A minibinder against the N-terminal strand and a helix of RimI

A methionine begins the chain of ribosomal protein S18 acetylase RimI from Ignavigranum ruoffiae, and it also begins a strand whose backbone can pair with another protein. That strand and a nearby helix formed the site for a 79-residue minibinder. Nothing was tested at the bench, so all structures and effects on binding are predictions.

Target sequence: MLYIIRKGDSVPSHLLVAIEAIDWPAGTYVADILRQQSMAPSDYYFILSQDSPDANKKDQLVAFAAYVEQDIIADPAICPCIATVYVEPSFRQRGLSRDLVHLVELHAKAQNQQDLYINTQHQGLYEPLGYQQFDCQIDTKGRTIYLYHKTLY

Starting binder: QVIRPDPSSFFFILEIEELDGGRELAKIELFDKDGRPLSRYSADVIVNSEYLRQLKDPEFIRVLRRIARRRRRREREDR

In silico complex, binder last:
């Protein structure tokens, strides 16, 4: 199942619990946004689940990613962003994060956007996907945040 | 509803089921150009009605197909 969520759309509670429980602090952050409906009107969340072979069991979280007007960098020119890309450990090494990034790029094109940004603590993850680092900044905790950009056609 | 993105590509059937709260279940089944079902690439999408028009993009459907394939476990992957 793929859930495409904007402000006003409900997310099944079992998926919110699963997102909150992931081994990443961003899980709590994303779950709180979705529960409180605190996202911007142009923000979208893409939540991927796996159907259970048992029809009596609920679908299980696989991955998620966000398309947001503003991520952790306050500069309004750094918009829109791909944020909070996550894949569950048992589903890694299958190219799913690359596919979710591609989905968000297609969404951004459909919103008439020519540019897409990624703010990340990591280097090397997004260069193979056509992103280029154009800046870096130090966050309030002293961590380096790398700023990436891609032109969409 | 049957949607053909172009003559040289895959085509798909978009079945729409209304859910509570103005949400819709779009069930997407993929077919090859010879009309054979690609059921291992089928995807279900829960969206609002305004987003459904964007699901007609052939590239979006190709990405959904890859996701559905890559999400599945195979016997060979378990060995």
């Amino acid at each position: 199942m793929l859930y495409i969520i904007r402000k006003g759309d409900s997310v099944p509670s079992h998926l919110l619990v699963a997102i909150e429980a992931i081994d990443w602090p961003a899980g709590t952050y994303v779950a709180d946004i979705l529960r409180q409906q605190s996202m911007a009107p142009s923000d979208y969340y893409f939540i991927l689940s796996q159907d259970s072979p048992d029809a009596n069991k609920k679908d299980q979280l696989v991955a998620f990613a966000a398309y947001v007007e503003q991520d952790i960098i306050a500069d309004p020119a750094i918009c829109p962003c791909i944020a909070t890309v996550y894949v569950e450990p048992s589903f890694r090494q299958r190219g799913l994060s690359r596919d979710l990034v591609h989905l968000v790029e297609l969404h951004a094109k459909a919103q008439n956007q020519q540019d897409l940004y990624i703010n990340t603590q990591h280097q090397g993850l997004y260069e193979p996907l056509g992103y280029q680092q154009f800046d870096c900044q130090i966050d309030t905790k002293g961590r380096t945040i790398y700023l990436y950009h891609k032109t969409l056609y | 509803q049957v949607i053909r993105p172009d003559p040289s590509s895959f085509f798909f059937i978009l079945e729409i089921e209304e859910l509570d709260g103005g949400r819709e279940l779009a069930k997407i089944e993929l077919f090859d150009k010879d009309g054979r079902p690609l059921s291992r690439y089928s995807a279900d999408v829960i969206v609002n009605s305004e987003y459904l028009r964007q699901l007609k993009d052939p590239e979006f459907i190709r990405v959904l197909r890859r996701i559905a394939r890559r999400r599945r476990r195979r016997e060979r992957e378990d060995r």

In the starting model, the binder's fourth strand paired with the target's first, while its second helix lay along the target helix bearing Asp99, His102, Leu103 and Leu106. Each round mutated the parent sequence, meaning the best design up to then.

In round 1, N48W+E59L ranked far lower than the starting design. Binder Asn48 had rested against target Arg6, and binder Glu59 against target His102 and Leu106. Both mutations put hydrophobic groups beside polar partners, a possible mismatch, but the variant could not be placed reliably enough to check.

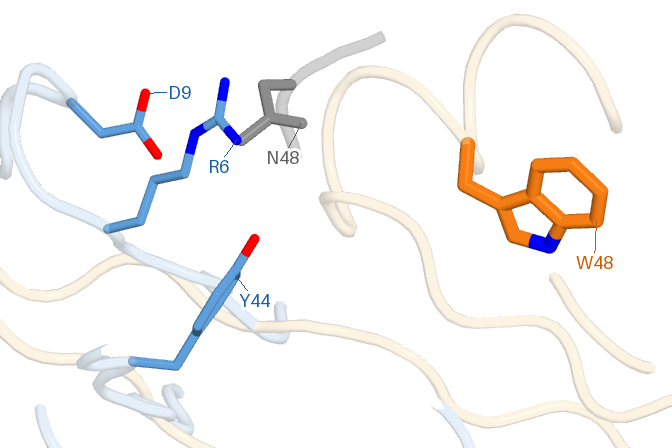
N48W laid onto the parent's pose, with the old side chain in gray, the new one in orange and target Arg6, Asp9 and Tyr44 in blue. Dashes in these pictures mark polar contacts in a single prediction; only those that persist from model to model count as bonds in the text.

R23Q+F60A, in round 2, was disfavored by the calculation. Binder Arg23 had touched target Asp9 and hydrogen-bonded to the backbone of Ser10, while binder Phe60 covered target Leu103 and Leu106. No dependable pose emerged, though alanine would be expected to leave those leucines partly uncovered.

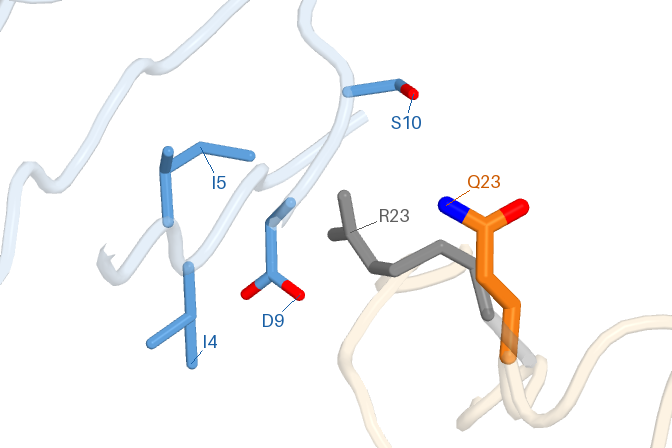
R23Q with target Asp9 and Ser10.

Round 3 brought L25W+Y51N+R70Y, which underperformed badly in silico. Binder Leu25 had touched target Met1, and binder Tyr51 had lain against target Ile4, Tyr44 and His107, hydrogen-bonding to the histidine. Binder Arg70 had formed a salt bridge with target Asp99 and hydrogen bonds with Arg94. Asparagine lacks the ring and tyrosine the charge for those roles, but the new arrangement was unresolved.

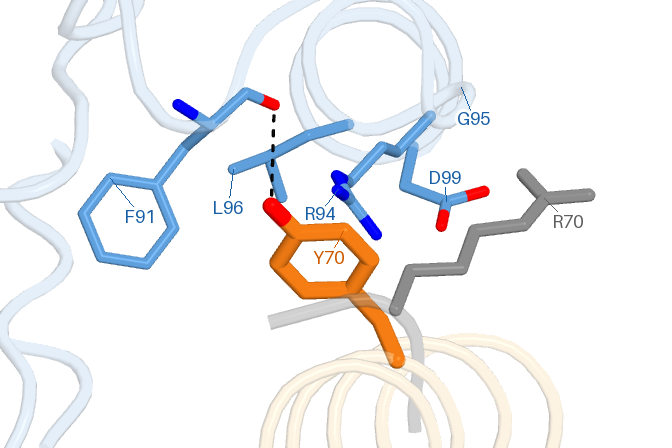
R70Y with target Arg94, Gly95, Leu96 and Asp99.

E59R+R70M+E77D ranked far lower in round 4, with no trustworthy placement. Methionine at binder position 70 offers a long chain for packing but no charge for target Asp99. The charge reversal at binder position 59, beside target His102, may also have mattered, whereas binder Glu77 had only grazed target Arg94.

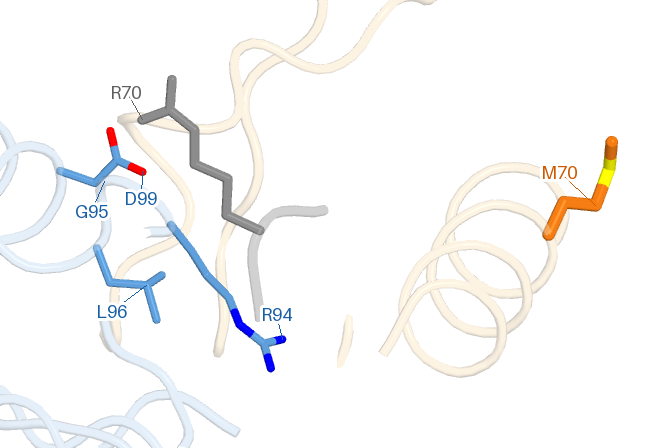
R70M laid onto the parent's pose, with target Arg94, Leu96 and Asp99.

The calculation disfavored N48S+Q54L in round 5. Serine shortened the binder side chain next to target Arg6, and leucine could not reproduce the hydrogen bond from binder Gln54 to target Gln111. With the pose uncertain, neither change could be singled out.

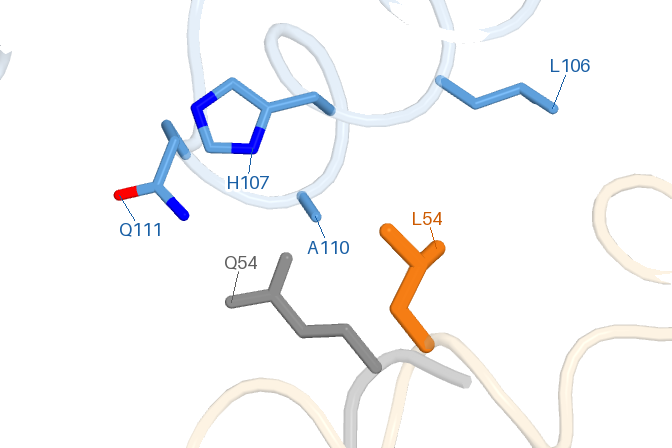
Q54L with target Leu106, His107, Ala110 and Gln111.

In round 6, I46P+V47F+R71A ranked lower. Binder Ile46 had made backbone hydrogen bonds with target Leu2 and Ile4, and proline, having no amide hydrogen, probably disrupted that pairing. Phenylalanine added bulk where binder Val47 had met target Ile4, and alanine removed most of binder Arg71, which had reached target Leu48, Gln50 and Val62. The model did not settle on a pose.

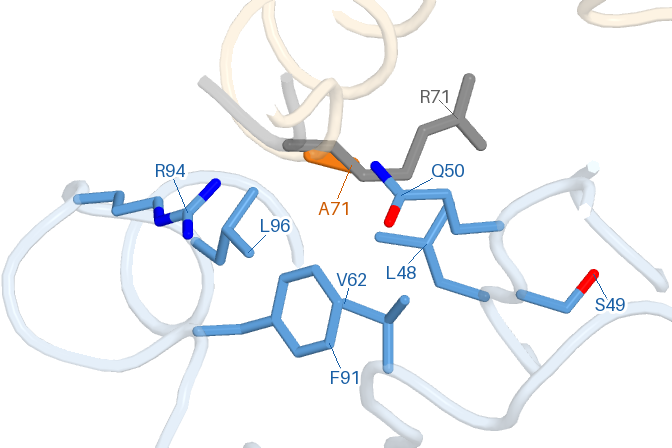
R71A with target Leu48, Ser49, Gln50 and Val62.

Round 7 tried R23N+N48E, which underperformed in silico. Binder Arg23 and Asn48 had both faced the target loop running from Arg6 to Ser10. A glutamate might have paired with target Arg6, but binder Glu50 already did so, and target Asp9 was nearby to repel it. No reliable structure was available to test that reading.

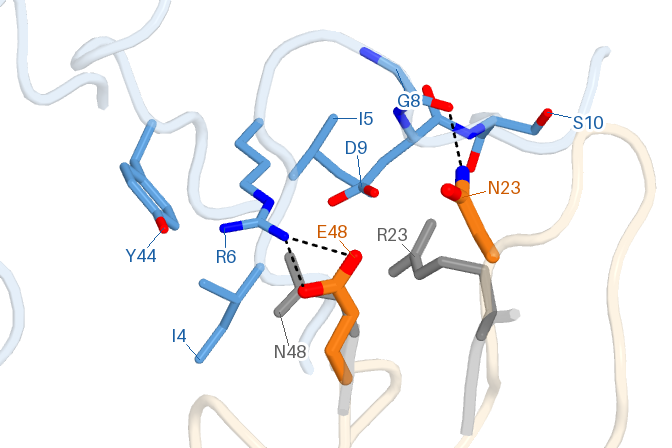
R23N+N48E with target Arg6, Gly8, Asp9 and Ser10.

I46F+F60N+R70I was strongly disfavored by the calculation in round 8. It replaced the binder's branched side chain against target Met1 and Tyr3, made its cover for target Leu103 and Leu106 polar, and removed the charge facing target Asp99. Any of these could account for the lack of a convincing pose.

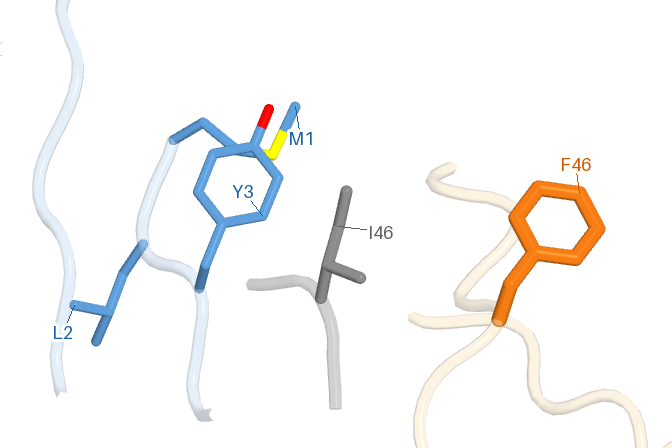
I46F laid onto the parent's pose, with target Met1, Leu2 and Tyr3.

In round 9, I67N+R70E+R73I ranked far lower, and its placement was doubtful. Binder Ile67 had nestled against target Leu48, Leu103 and Asp99, a mostly hydrophobic setting ill suited to asparagine, and binder Glu70 would confront target Asp99 with a like charge. Removing binder Arg73 from beside target Arg94 should have eased a repulsion, but any benefit was masked.

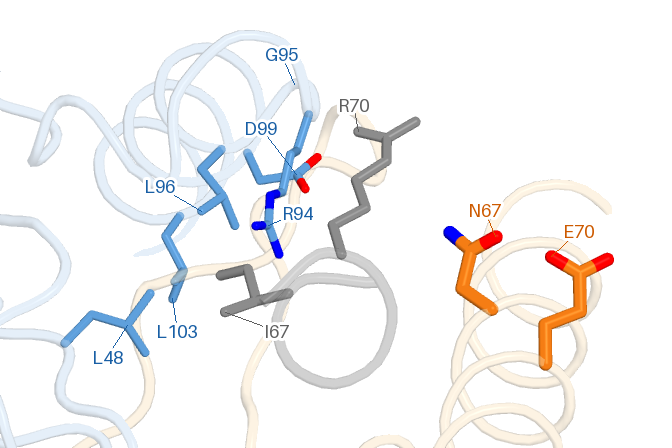
R70E and I67N laid onto the parent's pose, with target Leu48, Arg94, Asp99 and Leu103.

R71I+R72N, in round 10, outperformed the starting design in silico and became the parent sequence. Binder Ile71 gave up the arginine's contact with target Leu48 and its hydrogen bonds to Ser49 and Gln50. It still touched target Gln50 and Val62, kept the backbone hydrogen bond to Arg94, and now reached Leu96. Binder Asn72 lost its backbone bond to target Arg94, and binder Leu25 left target Met1. A compact hydrophobic group may suit this recess, and less positive charge near target Arg94 may help, but the two mutations were not separated.

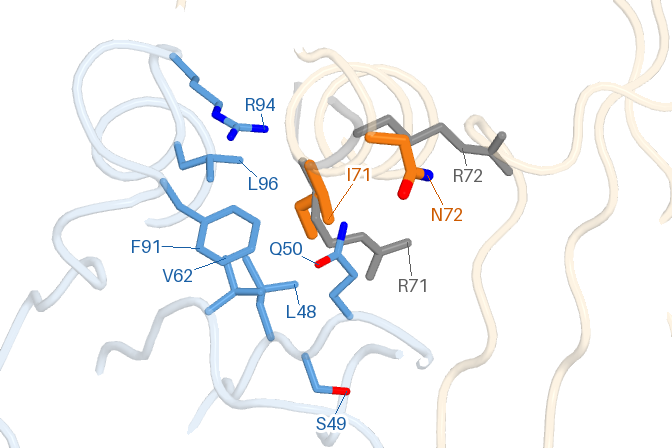
R71I+R72N with target Gln50, Val62, Arg94 and Leu96.

Round 11 introduced R23K+F60I+R73Y, which ranked lower than the new parent. Binder Lys23 lost hold of target Asp9, and binder Ile60 kept target Leu106 but not Leu103. The strand also loosened, as binder Asp44 let go of target Met1 and Leu2, and binder Val45 of target Ile4. A backbone hydrogen bond from binder Tyr73 to target Arg94 apparently did not compensate. As with alanine and asparagine, a smaller residue at binder position 60 may have covered too little surface.

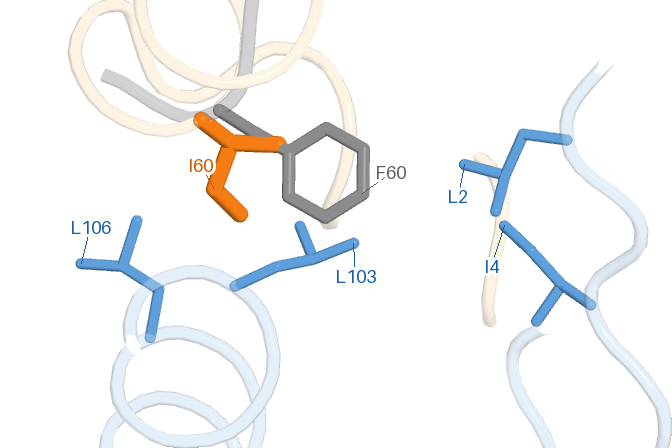
F60I with target Leu2, Ile4, Leu103 and Leu106.

R66Q+R76K+E77Q ranked level with the parent in round 12 and was not kept. Binder Arg66 had formed a salt bridge with target Asp99 and a hydrogen bond with His102, whereas glutamine only hydrogen-bonded to Asp99. Binder positions 76 and 77 had no lasting contact before or after. A neutral donor seemed sufficient at 66, perhaps because binder Arg70 still supplied a charge.

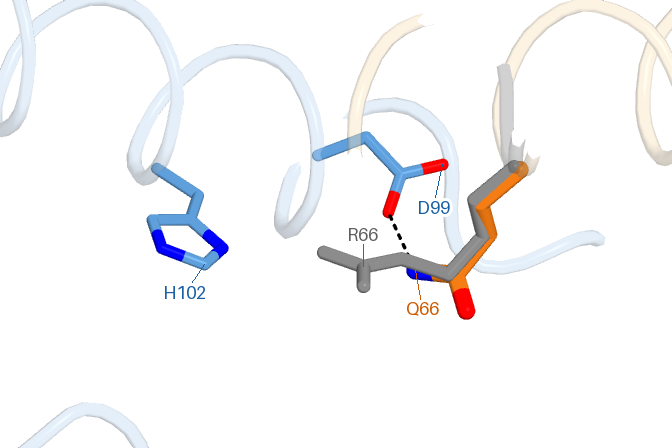
R66Q with target Asp99 and His102.

In round 13, Q54I+I71Y was disfavored by the calculation. Binder Gln54 only skimmed the target helix in this parent, and isoleucine settled against target Ala110. Binder Tyr71 reached target Leu48 but lost Leu96 and the backbone hydrogen bond to Arg94. Binder Arg70 lost its own backbone bond to that arginine, and binder Glu59 a hydrogen bond to target His102. The large ring may have displaced the end of the binder's helix.

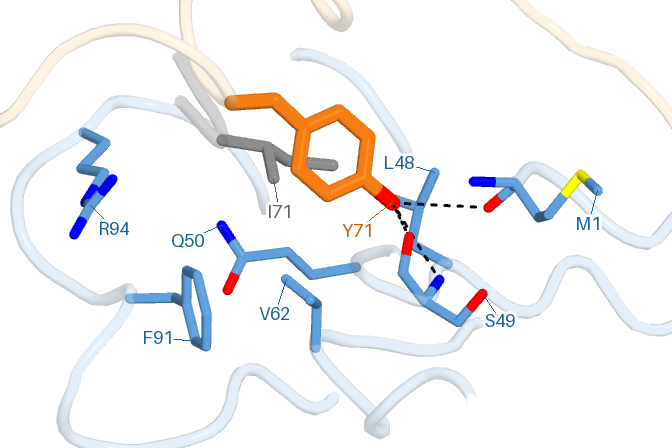
I71Y with target Leu48, Gln50, Val62 and Arg94.

I46P+L64I+I71Y underperformed by a wide margin in silico in round 14. It paired the same tyrosine with a proline in the binder's pairing strand, and reshaped binder Leu64, which had touched target Leu2 and Leu103. No credible pose resulted, consistent with disturbance of both strand and helix.

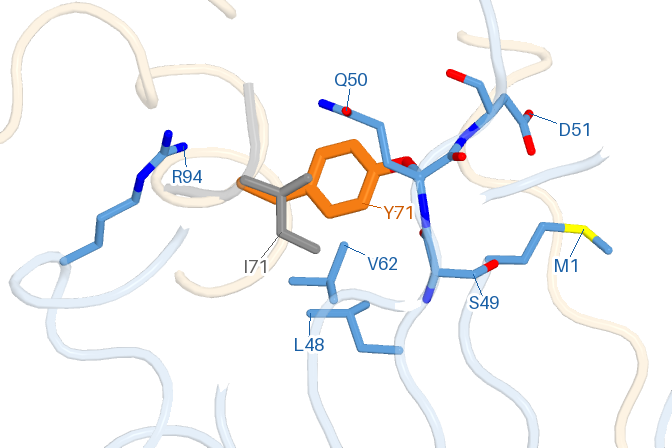
I71Y with target Leu48, Gln50, Val62 and Arg94.

Round 15 tested R23M+Q54K, whose rank was essentially unchanged, so the parent stayed. Binder Met23 lay against target Asp9 as the arginine had, suggesting that this contact needed no charge. Binder Lys54 leaned on target Ala110, while binder Leu64 slipped off target Leu103.

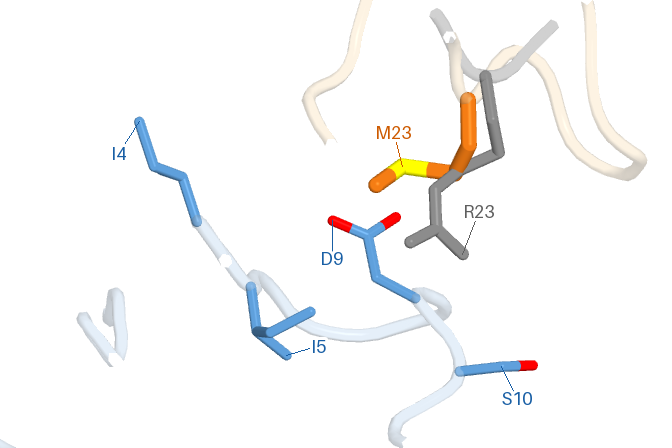
R23M with target Asp9 and Ser10.

D44L+R76K+E77K, in round 16, performed on a par with the parent in silico and was set aside. Leucine removed the negative charge of binder Asp44 near target Asp51, but lost target Met1 and scarcely met Leu2. The backbone pairing with target Leu2 passed from binder positions 44 and 46 to Val45, and the new lysines stayed clear of the target. Relief of repulsion may have been offset by the shifted strand.

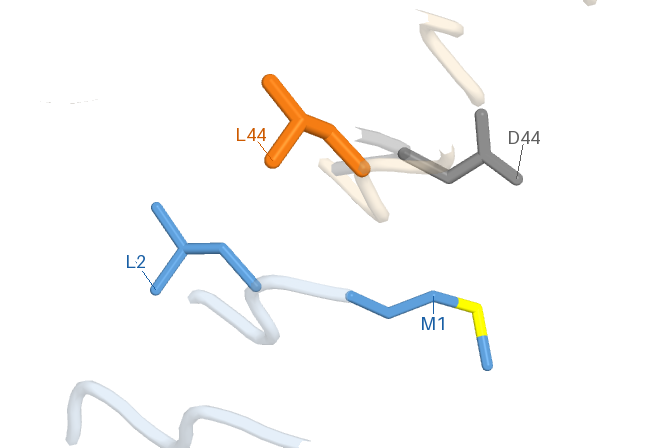
D44L with target Met1 and Leu2.

In round 17, L14E+V47K+Q54L was neither favored nor disfavored by the calculation, leaving the parent in place. Binder position 14 remained out of contact. Binder Lys47 gave up the valine's packing on target Ile4, and binder Asp44 drifted from target Met1 and Leu2. Binder Leu54, however, gained target Leu106 and Ala110, so the gains and losses may have canceled.

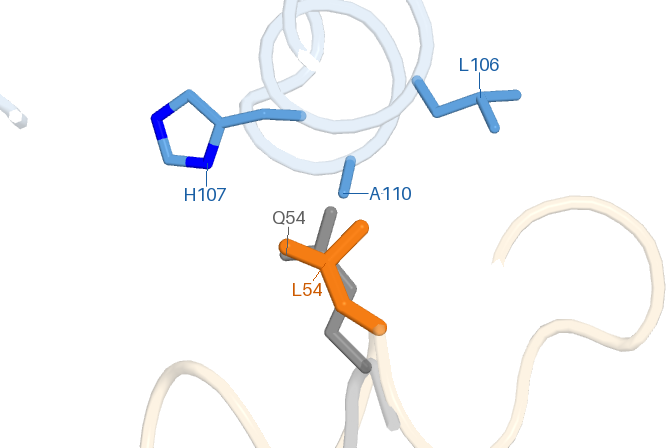
Q54L with target Leu106, His107 and Ala110.

S42K+D44L+L64N ranked far higher in round 18 and became the parent sequence. Here binder Leu44 kept both the packing on target Met1 and the backbone bond to Leu2, without a like charge near Asp51. Binder Asn64 largely withdrew from target Leu2 and Leu103, and binder Phe60 moved from target Leu106 to Leu2. Binder Arg23 gained a hydrogen bond to the backbone of target Gly8, binder Leu25 reached target Asp9, and binder position 42 stayed out of contact. Since D44L had brought no gain with other partners, it cannot take the credit alone, and the contacts do not fully explain so large a change.

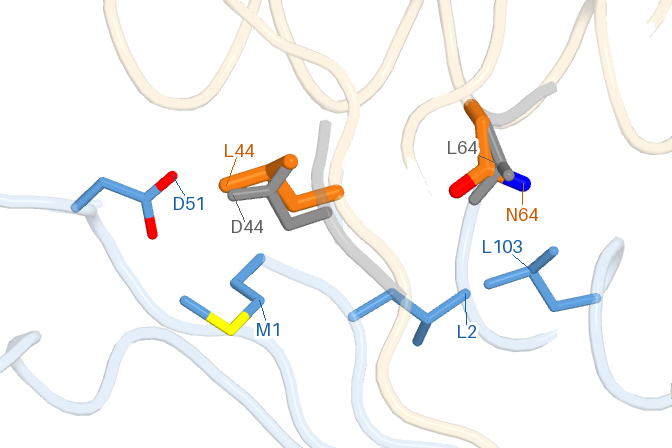
D44L and L64N with target Met1, Leu2, Asp51 and Leu103.

The round 18 design was the best overall. It carried S42K+D44L+L64N+R71I+R72N and ranked far higher than the start, with a confidently predicted interface.

Final binder: QVIRPDPSSFFFILEIEELDGGRELAKIELFDKDGRPLSRYKALVIVNSEYLRQLKDPEFIRVNRRIARRINRREREDR

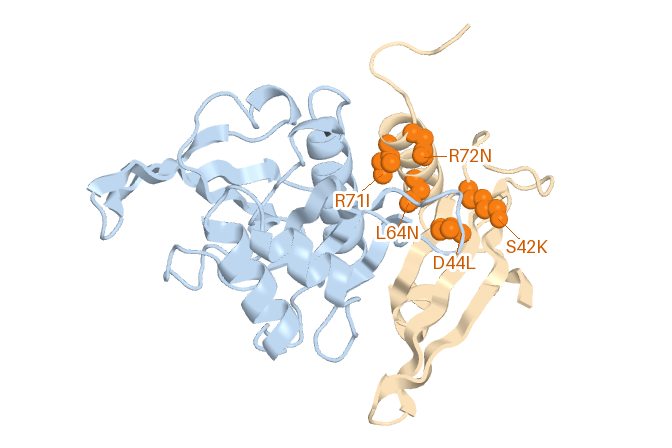
The whole final complex, with the target in pale blue, the binder in pale orange and the side chains that differ from the start as orange spheres.

The predictions favor a binder that pairs a strand with target Leu2 and Ile4, using hydrophobic side chains at binder positions 44 to 46, and covers the neighboring nonpolar surface with a helix. Binder Phe60 supplied a broad ring for target Leu2, Ile4 and Leu103, with binder Val63 and Ile67 continuing the cover. A compact hydrophobic residue at binder position 71 suited target Val62 and Leu96. Around this core, the favored design retained binder Arg70 for target Asp99 and Arg94, binder Tyr51 for target Tyr44 and His107, and binder Asn48 and Glu50 for target Arg6. Binder positions 23, 54, 66, 76 and 77 accepted some substitutions without a change in rank.

The calculations argue against proline at binder position 46, a smaller residue at 60, tyrosine at 71, and replacement of Asn48, Glu59 or Arg70. Every mutation came with others, so these preferences remain inferences from the combinations tried.